# Nanobody variants against an archaeal mannose-6-phosphate isomerase

The target is mannose-6-phosphate isomerase from Archaea.

Target sequence: MRVNDVRVVDKPWGREVWWAFEGEYAAKVLEVKKGFRLSLQYHRKKKETMYVLSGSMLLSADGKDYEVAEGESVTILPGVKHRIKALTDLKVLEASTPELDDVVRVEDDYGRK

Starting nanobody, numbered sequentially: QVQLVESGGALVQPGGSLRLSCAASGFTSGIRVYRWYRQAPGKEREWVAGIRVATGATSYEDSVKGRFTISRDDARNTVYLQMNSLKPEDTAVYYCAAAVREGGFLTVARVYWGQGTQVTVSS

A model of the two together, with the target as the first chain:
């Protein structure tokens, strides 16, 4: 058994809580302020599943829009361009493969490329 | 072919009222949530109000709470936004959206958009 240190990483739209980092998987909580959106992005290798703990979001993926609400889950495959926007204050669990630096930002509201 | 058509946008003076309508057609079953969004010039589209079809539960963005009321007429597949005590900051194109569960691999609702109706609040 190993007790892990939890990391909090501040973001322009809220924060991430990084709570698991293993060789085979990683997990975070994304806390997104109401009305904010993340970058339009994709991953080269990282596969991720998002589960909405509280609130709801508009998910844009491959030119289509989806509403993902509390208790619902979506998987983003590598290569899929996606963006989330918080419709309310939003908490999302993210489980993923372990490629922590694997992000390509296509559009960003916050000047990060 | 699914379609959402908004109507009722107009020019009104501050303190006035408007009722927007959104007629949904071509949807067989499975609309889970209707929402109103708005987009002011130079701003991104923002959420305003929502109504869940199964329960009738409503929700509102804080700046419109108490002034705007979302409702629906199930028999006509129509959703309404009653807007009272209108302010200049309510000026925007208002969009109707429907979240639809289409089945298959995805478990979440696909969002369809209307074309929008212009609301202008000005002296």
């Amino acid at each position: 058994m190993r007790v892990n240190d939890v990391r909090v990483v501040d973001k322009p739209w809220g924060r991430e809580v990084w709570w698991a980092f293993e060789g085979e998987y990683a997990a975070k909580v994304l806390e997104v302020k109401k009305g904010f959106r993340l970058s339009l992005q994709y991953h080269r290798k990282k596969k991720e599943t998002m589960y909405v703990l509280s609130g709801s979001m508009l998910l844009s993926a491959d030119g289509k829009d989806y509403e993902v609400a509390e208790g619902e889950s979506v998987t983003i495959l590598p290569g899929v361009k996606h963006r989330i926007k918080a419709l309310t204050d939003l908490k999302v669990l993210e489980a993923s493969t372990p490629e922590l630096d694997d992000v390509v930002r296509v559009e960003d509201d916050y000047g990060r490329k | 072919q699914v379609q959402l058509v908004e109507s009722g946008g107009a020019l009104v003076q501050p303190g006035g009222s408007l009722r927007l309508s959104c007629a949904a057609s071509g949807f067989t079953s499975g609309i889970r949530v209707y929402r109103w969004y708005r987009q002011a010039p130079g701003k991104e589209r923002e959420w305003v109000a929502g109504i869940r079809v199964a329960t009738g539960a409503t929700s509102y963005e804080d700046s419109v709470k108490g002034r705007f009321t979302i409702s629906r007429d199930d028999a006509r597949n129509t959703v309404y936004l009653q807007m009272n005590s209108l302010k200049p900051e309510d000026t925007a194109v208002y969009y109707c959206a429907a979240a639809v569960r289409e089945g298959g691999f995805l478990t979440v609702a696909r969002v369809y958009w209307g074309q929008g109706t212009q609301v202008t609040v000005s002296s």

Every complex described here is a computed model, and each effect on binding is estimated from that model's interface rather than measured.

## Candidate 1: L106→R

L106 sits in the nanobody's CDR3 and has no stable contact with the target. With arginine there, predicted affinity is higher than for the starting design, so this candidate becomes the reference, the best design so far and the basis for the next replacement.

R106 finds no stable partner either, and framework residue W113 stops packing against target L58. The contacts don't explain the gain.

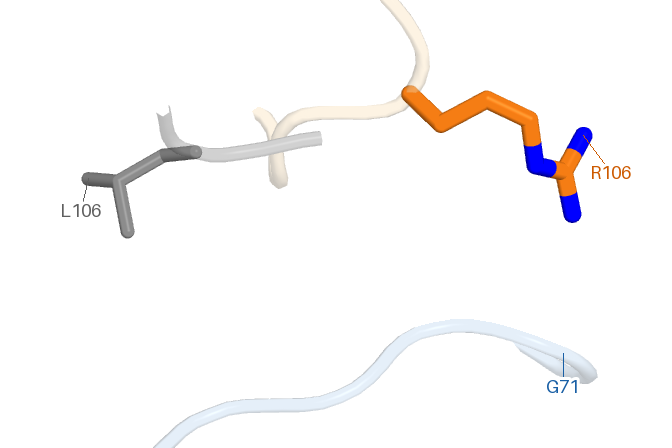
L106→R near target G71, with the old binder overlaid on the new pose, the old side chain in gray, the new one in orange and the target in blue. The close-ups each come from a single predicted structure, whose polar contacts are dashed; only those that persist from model to model count as bonds in the text.

## Candidate 2: V111→Q

V111, in CDR3, makes a backbone-to-backbone hydrogen bond with target D65 and rests against the strand formed by D65, Y66 and E67. The glutamine variant is predicted to bind much more weakly, and the reference stays.

The nanobody can no longer be placed reliably on the target. Valine is compact, nonpolar and suited to an extended backbone, so a longer, polar side chain probably fits this strand pairing poorly.

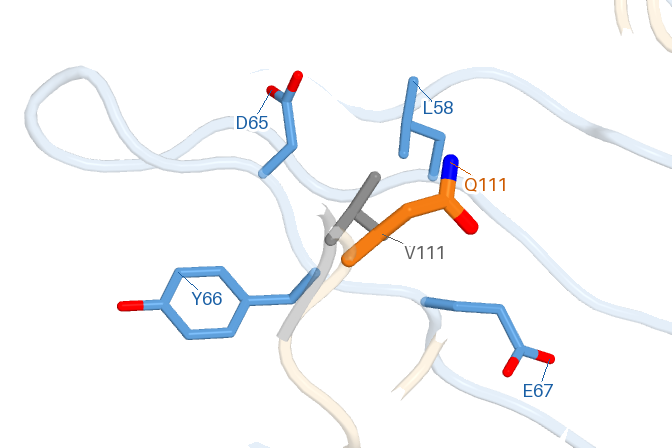
V111→Q with target L58, D65, Y66 and E67.

## Candidate 3: R110→Y

CDR3 residue R110 lies against target K64 and Y66, which puts its positive charge near that of the lysine. Predicted affinity is lower with tyrosine, so arginine is kept.

Y110 touches the same two residues, while framework W47 gains packing against target K34 and framework Y60 a backbone hydrogen bond to it. Removing a like-charge pair evidently isn't enough. Arginine may offer something worth more, such as a cation–π interaction with the ring of Y66.

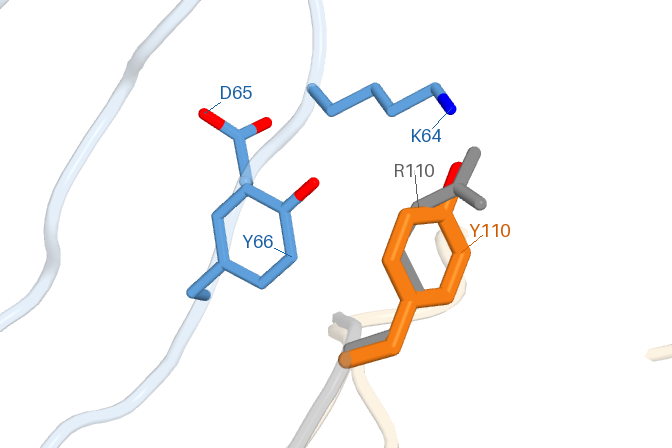
R110→Y with target K64, D65 and Y66.

## Candidate 4: A109→I and R110→P

In CDR3, A109 shares a backbone hydrogen bond with target E67, and R110 leans on target K64 and Y66. Replacing both makes predicted affinity far lower, and neither change is kept.

No dependable binding arrangement emerges. Proline restricts the backbone and could distort the segment that pairs with the target strand, but this candidate can't separate its effect from that of the bulkier isoleucine.

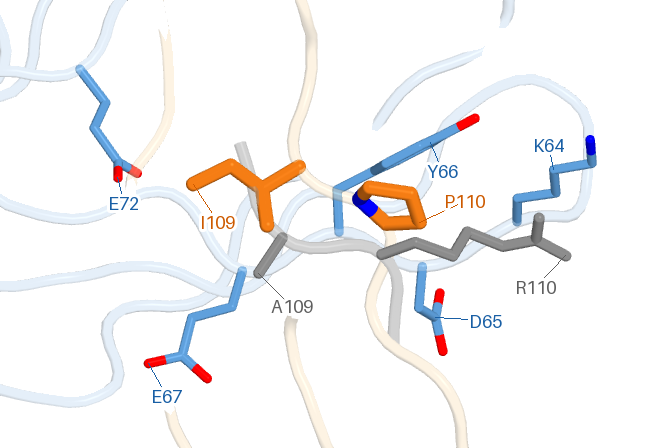
A109→I and R110→P with target K64, D65, Y66, E67 and E72.

## Candidate 5: R110→N

Here the nanobody's R110, which contacts target K64 and Y66, becomes a short, neutral amide. This candidate is predicted to bind far more weakly than the reference and is dropped.

The model is too uncertain to read contacts from. Asparagine likely lacks the reach and surface that let arginine lie along those two side chains.

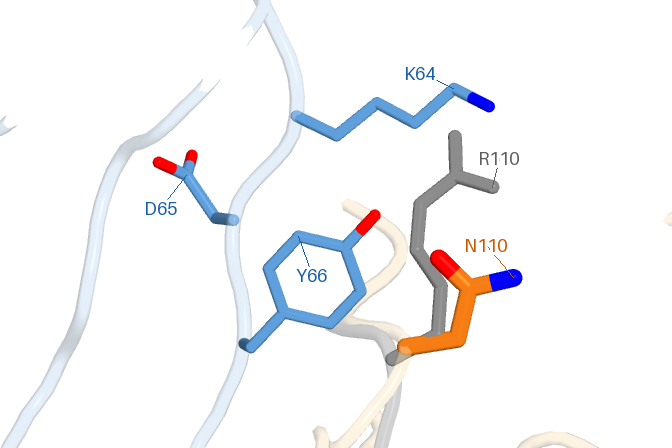
R110→N overlaid on the reference pose, beside target K64, D65 and Y66.

## Candidate 6: R110→P

Proline now replaces the nanobody's R110 on its own, removing the side chain that covers target K64 and Y66. Predicted affinity is much lower, leaving the reference unchanged.

P110 only grazes target D65 and Y66, and a new contact between framework W47 and target K34 doesn't compensate. Lost packing and a constrained backbone are both plausible causes. Proline alone is thus enough for a large predicted loss, while the effect of A109→I remains unknown.

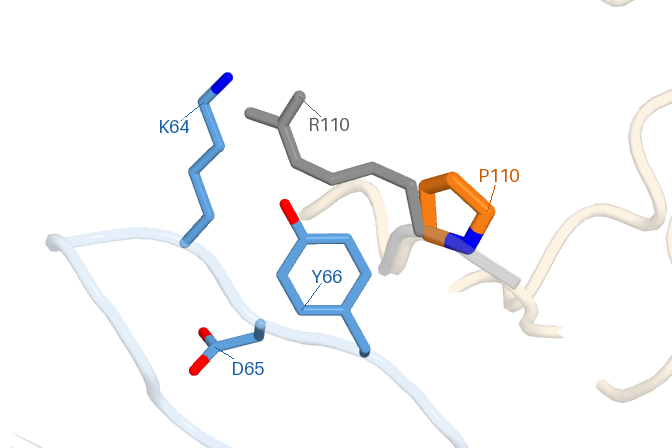
R110→P next to target K64, D65 and Y66.

## Candidate 7: R110→D

This replacement reverses the charge of nanobody R110, the neighbor of target K64 and Y66. The result is predicted to bind much more weakly and is set aside.

Aspartate could in principle pair with K64, yet the complex has no convincing modelled orientation. The side chain is probably too short to preserve the packing, and it brings negative charge to a target strand that already carries D65 and E67.

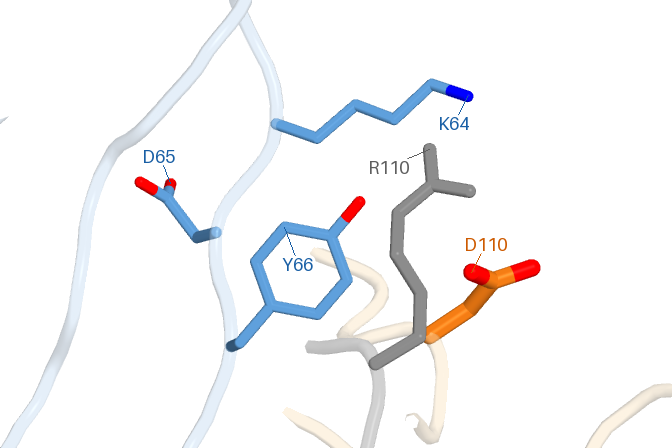
R110→D superimposed on the reference pose, with target K64, D65 and Y66.

## Candidate 8: R35→N and R110→N

R35, in CDR1, forms a salt bridge with target E67, while R110 in CDR3 rests on target K64 and Y66. With asparagine at both positions, predicted affinity is far lower, so both arginines stay.

N35 has no lasting contact, N110 just brushes target D65 and Y66, and framework E44 loses its salt bridge to target K85. Nanobody R32 gains a salt bridge to E67 and a hydrogen bond to its backbone, and nanobody W47 meets target K34, but these apparently can't make up the loss. Since R110→N is very costly alone, the share due to R35→N is unclear.

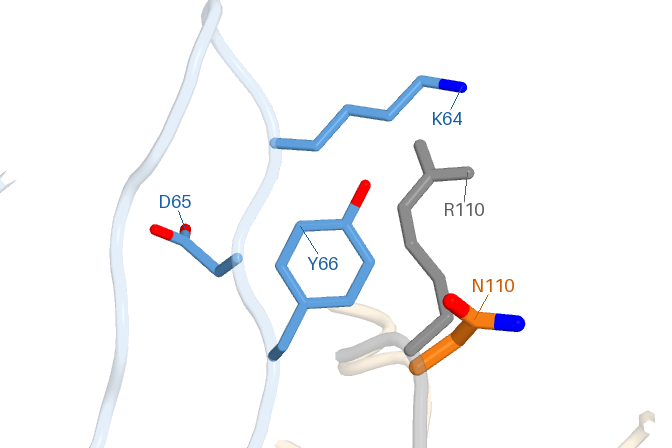
The R110→N replacement with target K64, D65 and Y66.

## Candidate 9: V111→A

Alanine trims two methyl groups from nanobody V111, which sits against target D65, Y66 and E67. The trimmed variant is predicted to bind far more weakly, and valine is retained.

The prediction doesn't settle on a trustworthy complex. Alanine is chemically able to make the same backbone hydrogen bond to D65, which suggests that valine's packing or its preference for strands helps hold the segment in place.

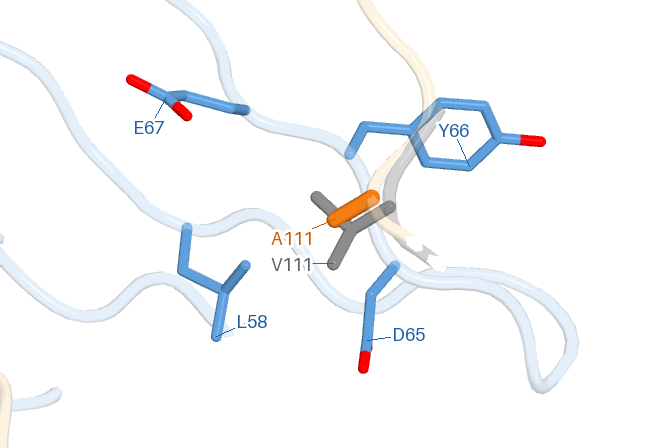
V111→A beside target L58, D65, Y66 and E67.

## Candidate 10: V111→I

Isoleucine adds one carbon to nanobody V111, where it meets the target strand from D65 to E67. Predicted affinity is much lower, and the reference stands.

I111 keeps both the packing and the backbone hydrogen bond to D65, but nanobody R32 loses its salt bridge with target E72. The local contacts don't account for so large a drop, though the site may simply be too tight for extra bulk.

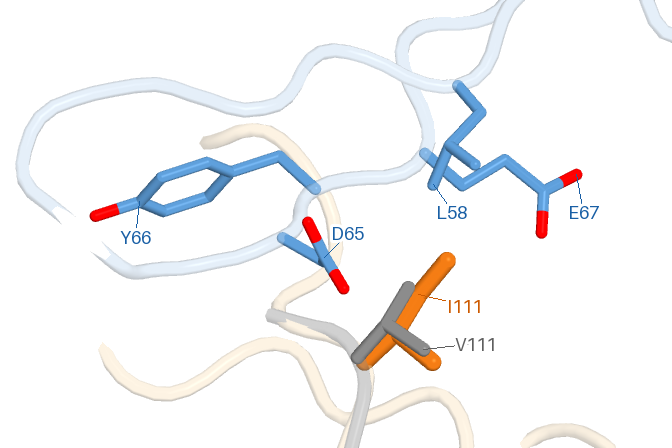
V111→I with target L58, D65, Y66 and E67.

## Candidate 11: V108→I

V108, in CDR3, nestles against target Y66, V68, E72 and V74. With isoleucine, the nanobody is predicted to bind more tightly, and the reference now carries V108→I along with L106→R.

I108 contacts Y66, V68 and V74 but no longer E72. The aromatic ring and the valines form a hydrophobic patch, which the larger aliphatic side chain probably covers better.

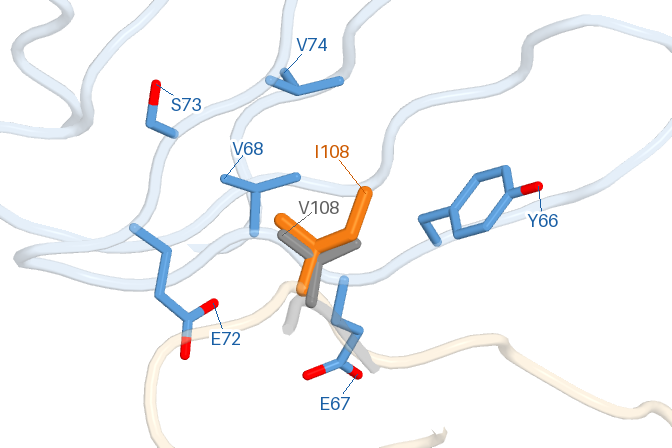
V108→I among target Y66, E67, V68, E72, S73 and V74.

## Candidate 12: V111→I with I108 in place

In the updated reference, V111 still lies along target D65, Y66 and E67 and hydrogen bonds to the D65 backbone. The isoleucine variant is again predicted to bind much more weakly and is not adopted.

I111 preserves those contacts, and this time nothing is lost elsewhere. The broken salt bridge in candidate 10 is therefore unlikely to be the whole explanation. A strict size requirement fits both results, although the contacts don't reveal one.

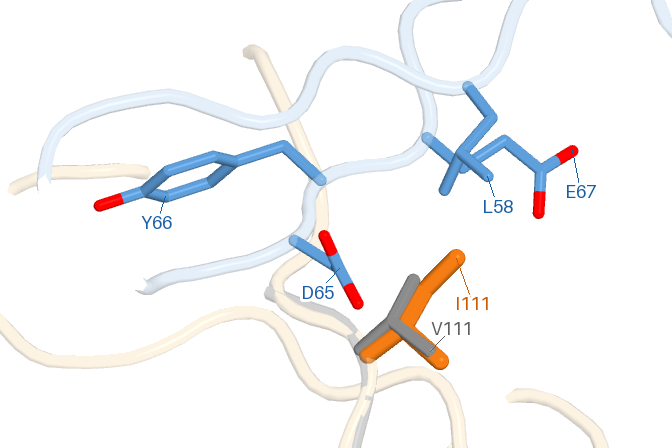
V111→I in the I108 background, with target L58, D65, Y66 and E67.

## Candidate 13: I108→N and R110→A

Nanobody I108 covers target Y66, V68 and V74, and nanobody R110 touches target K64 and Y66. Predicted affinity for the double replacement is far lower, so it goes no further.

The nanobody's position on the target becomes uncertain. Making one side chain polar and truncating the other probably strips away much of the packing around Y66, but the loss can't be assigned to either alone.

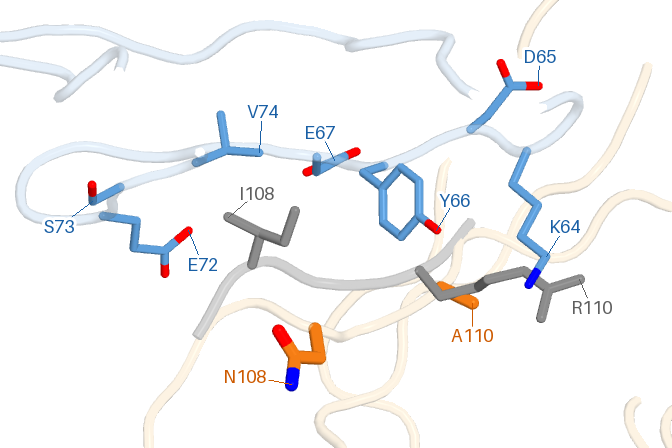
I108→N and R110→A overlaid on the reference pose, with target K64 to E67 and E72 to V74.

## Candidate 14: R101→K and T107→R

Both positions are in CDR3, where R101 forms a salt bridge with target E72 and T107 makes only glancing contact with it. Predicted affinity is essentially unchanged, and the reference remains as it is.

K101 maintains the salt bridge, R107 still only skims E72, and nanobody R106 now rests on target G71. Lysine seems able to stand in for arginine, while the added charge finds no firm partner. Opposing effects could also be cancelling.

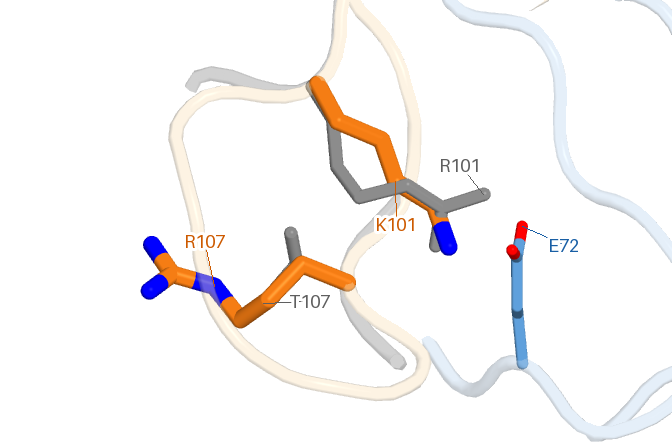
R101→K and T107→R around target E72.

## Candidate 15: V33→T and F105→P

Neither V33 in CDR1 nor F105 in CDR3 contacts the target consistently. The candidate with both replacements is predicted to bind more tightly and becomes the reference.

T33 lightly touches target E67, and P105 has no stable contact. Elsewhere, nanobody R32 gains a hydrogen bond to the E67 backbone, and framework W113 gains packing against target D65. The benefit may be indirect, with threonine adjusting CDR1 or proline stiffening CDR3, but neither replacement is tested alone.

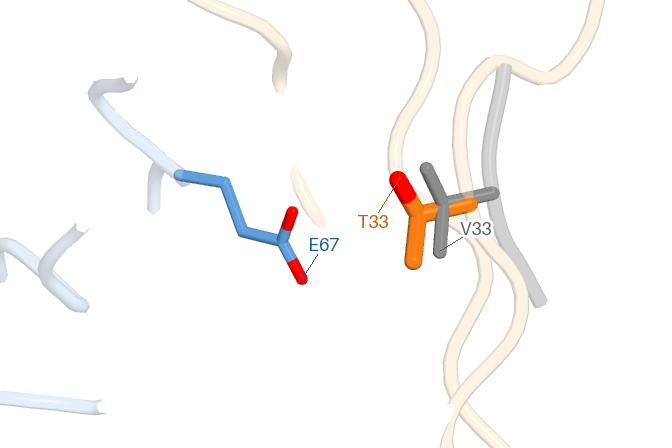
V33→T near target E67.

## Candidate 16: A109→L and R110→L

Nanobody A109 pairs with the backbone of target E67, and its neighbor R110 lies across target K64 and Y66. With two leucines, predicted affinity is much lower, and the pair is discarded.

L109 keeps the backbone bond and adds packing against E67, L110 still contacts K64 and Y66, and nanobody I108 now reaches target E72. However, nanobody R32 loses its salt bridges to E67 and E72 and its hydrogen bond to the E67 backbone. Bulk at 109 may crowd R32 out, or losing R110 may be the main cost; the two aren't separated here.

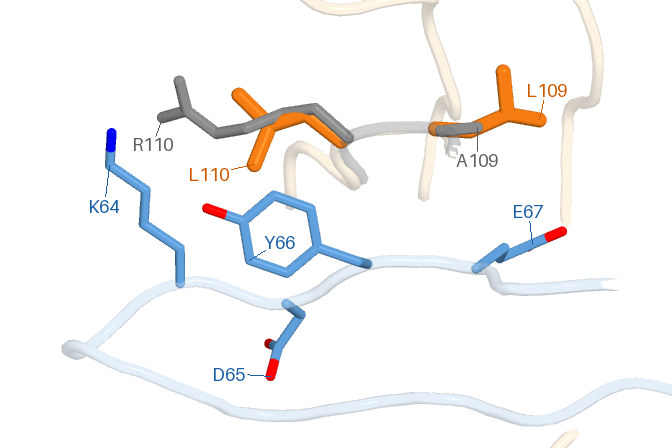
A109→L and R110→L with target K64, D65, Y66 and E67.

## Candidate 17: V111→R

A long, charged side chain replaces nanobody V111 against target D65, Y66 and E67. This variant is predicted to bind far more weakly, so the reference keeps valine.

No reliable docking is obtained, despite the acidic residues nearby. As with the other replacements at this position, the likely problem is fit, which a complementary charge doesn't rescue.

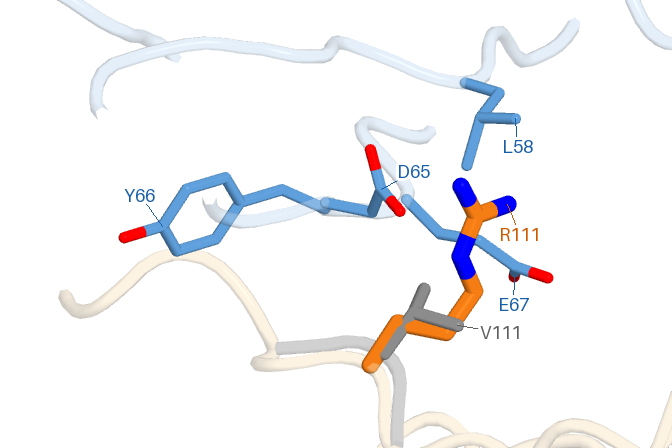
V111→R superimposed on the reference pose, beside target L58, D65, Y66 and E67.

## The final design and what the predictions favor

Candidate 15 is the best overall. It carries V33→T, F105→P, L106→R and V108→I, has a confidently modelled interface, and is predicted to bind much more tightly than the starting nanobody.

Final sequence: QVQLVESGGALVQPGGSLRLSCAASGFTSGIRTYRWYRQAPGKEREWVAGIRVATGATSYEDSVKGRFTISRDDARNTVYLQMNSLKPEDTAVYYCAAAVREGGPRTIARVYWGQGTQVTVSS

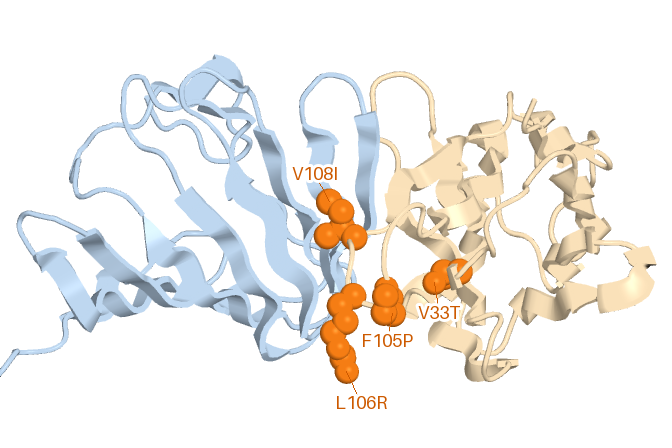
The final complex, with the target in pale blue, the nanobody in pale orange and the side chains that differ from the start as orange spheres.

The predictions favor a binder whose CDR3 runs alongside the target strand from K64 to V68, with backbone hydrogen bonds from A109 to target E67 and from V111 to target D65. At binder position 108, isoleucine is preferred to valine on the hydrophobic patch of target Y66, V68 and V74. Position 110 favors arginine despite nearby target K64, probably for its long contact with Y66. Position 111 favors valine over every alternative tried, even isoleucine.

Charged residues surround this core in the final model. Binder R32, R35 and R101 pair with the acidic patch of target E67 and E72, and lysine appears acceptable at 101. In the framework, E44 pairs with target R37 and K85, and D62 with target K34, while Y37, W47 and W113 rest on target L58, L87 and D65, respectively. None of those framework positions is varied, so their importance is untested. Binder T33, P105 and R106 accompany predicted gains with little direct contact.

The predictions argue against resizing V111, against short polar residues or proline at 110, and, less certainly, against bulk at 109 or a polar residue at 108. At both 110 and 111, they favor keeping the side chain that fits over one that merely complements a nearby target charge.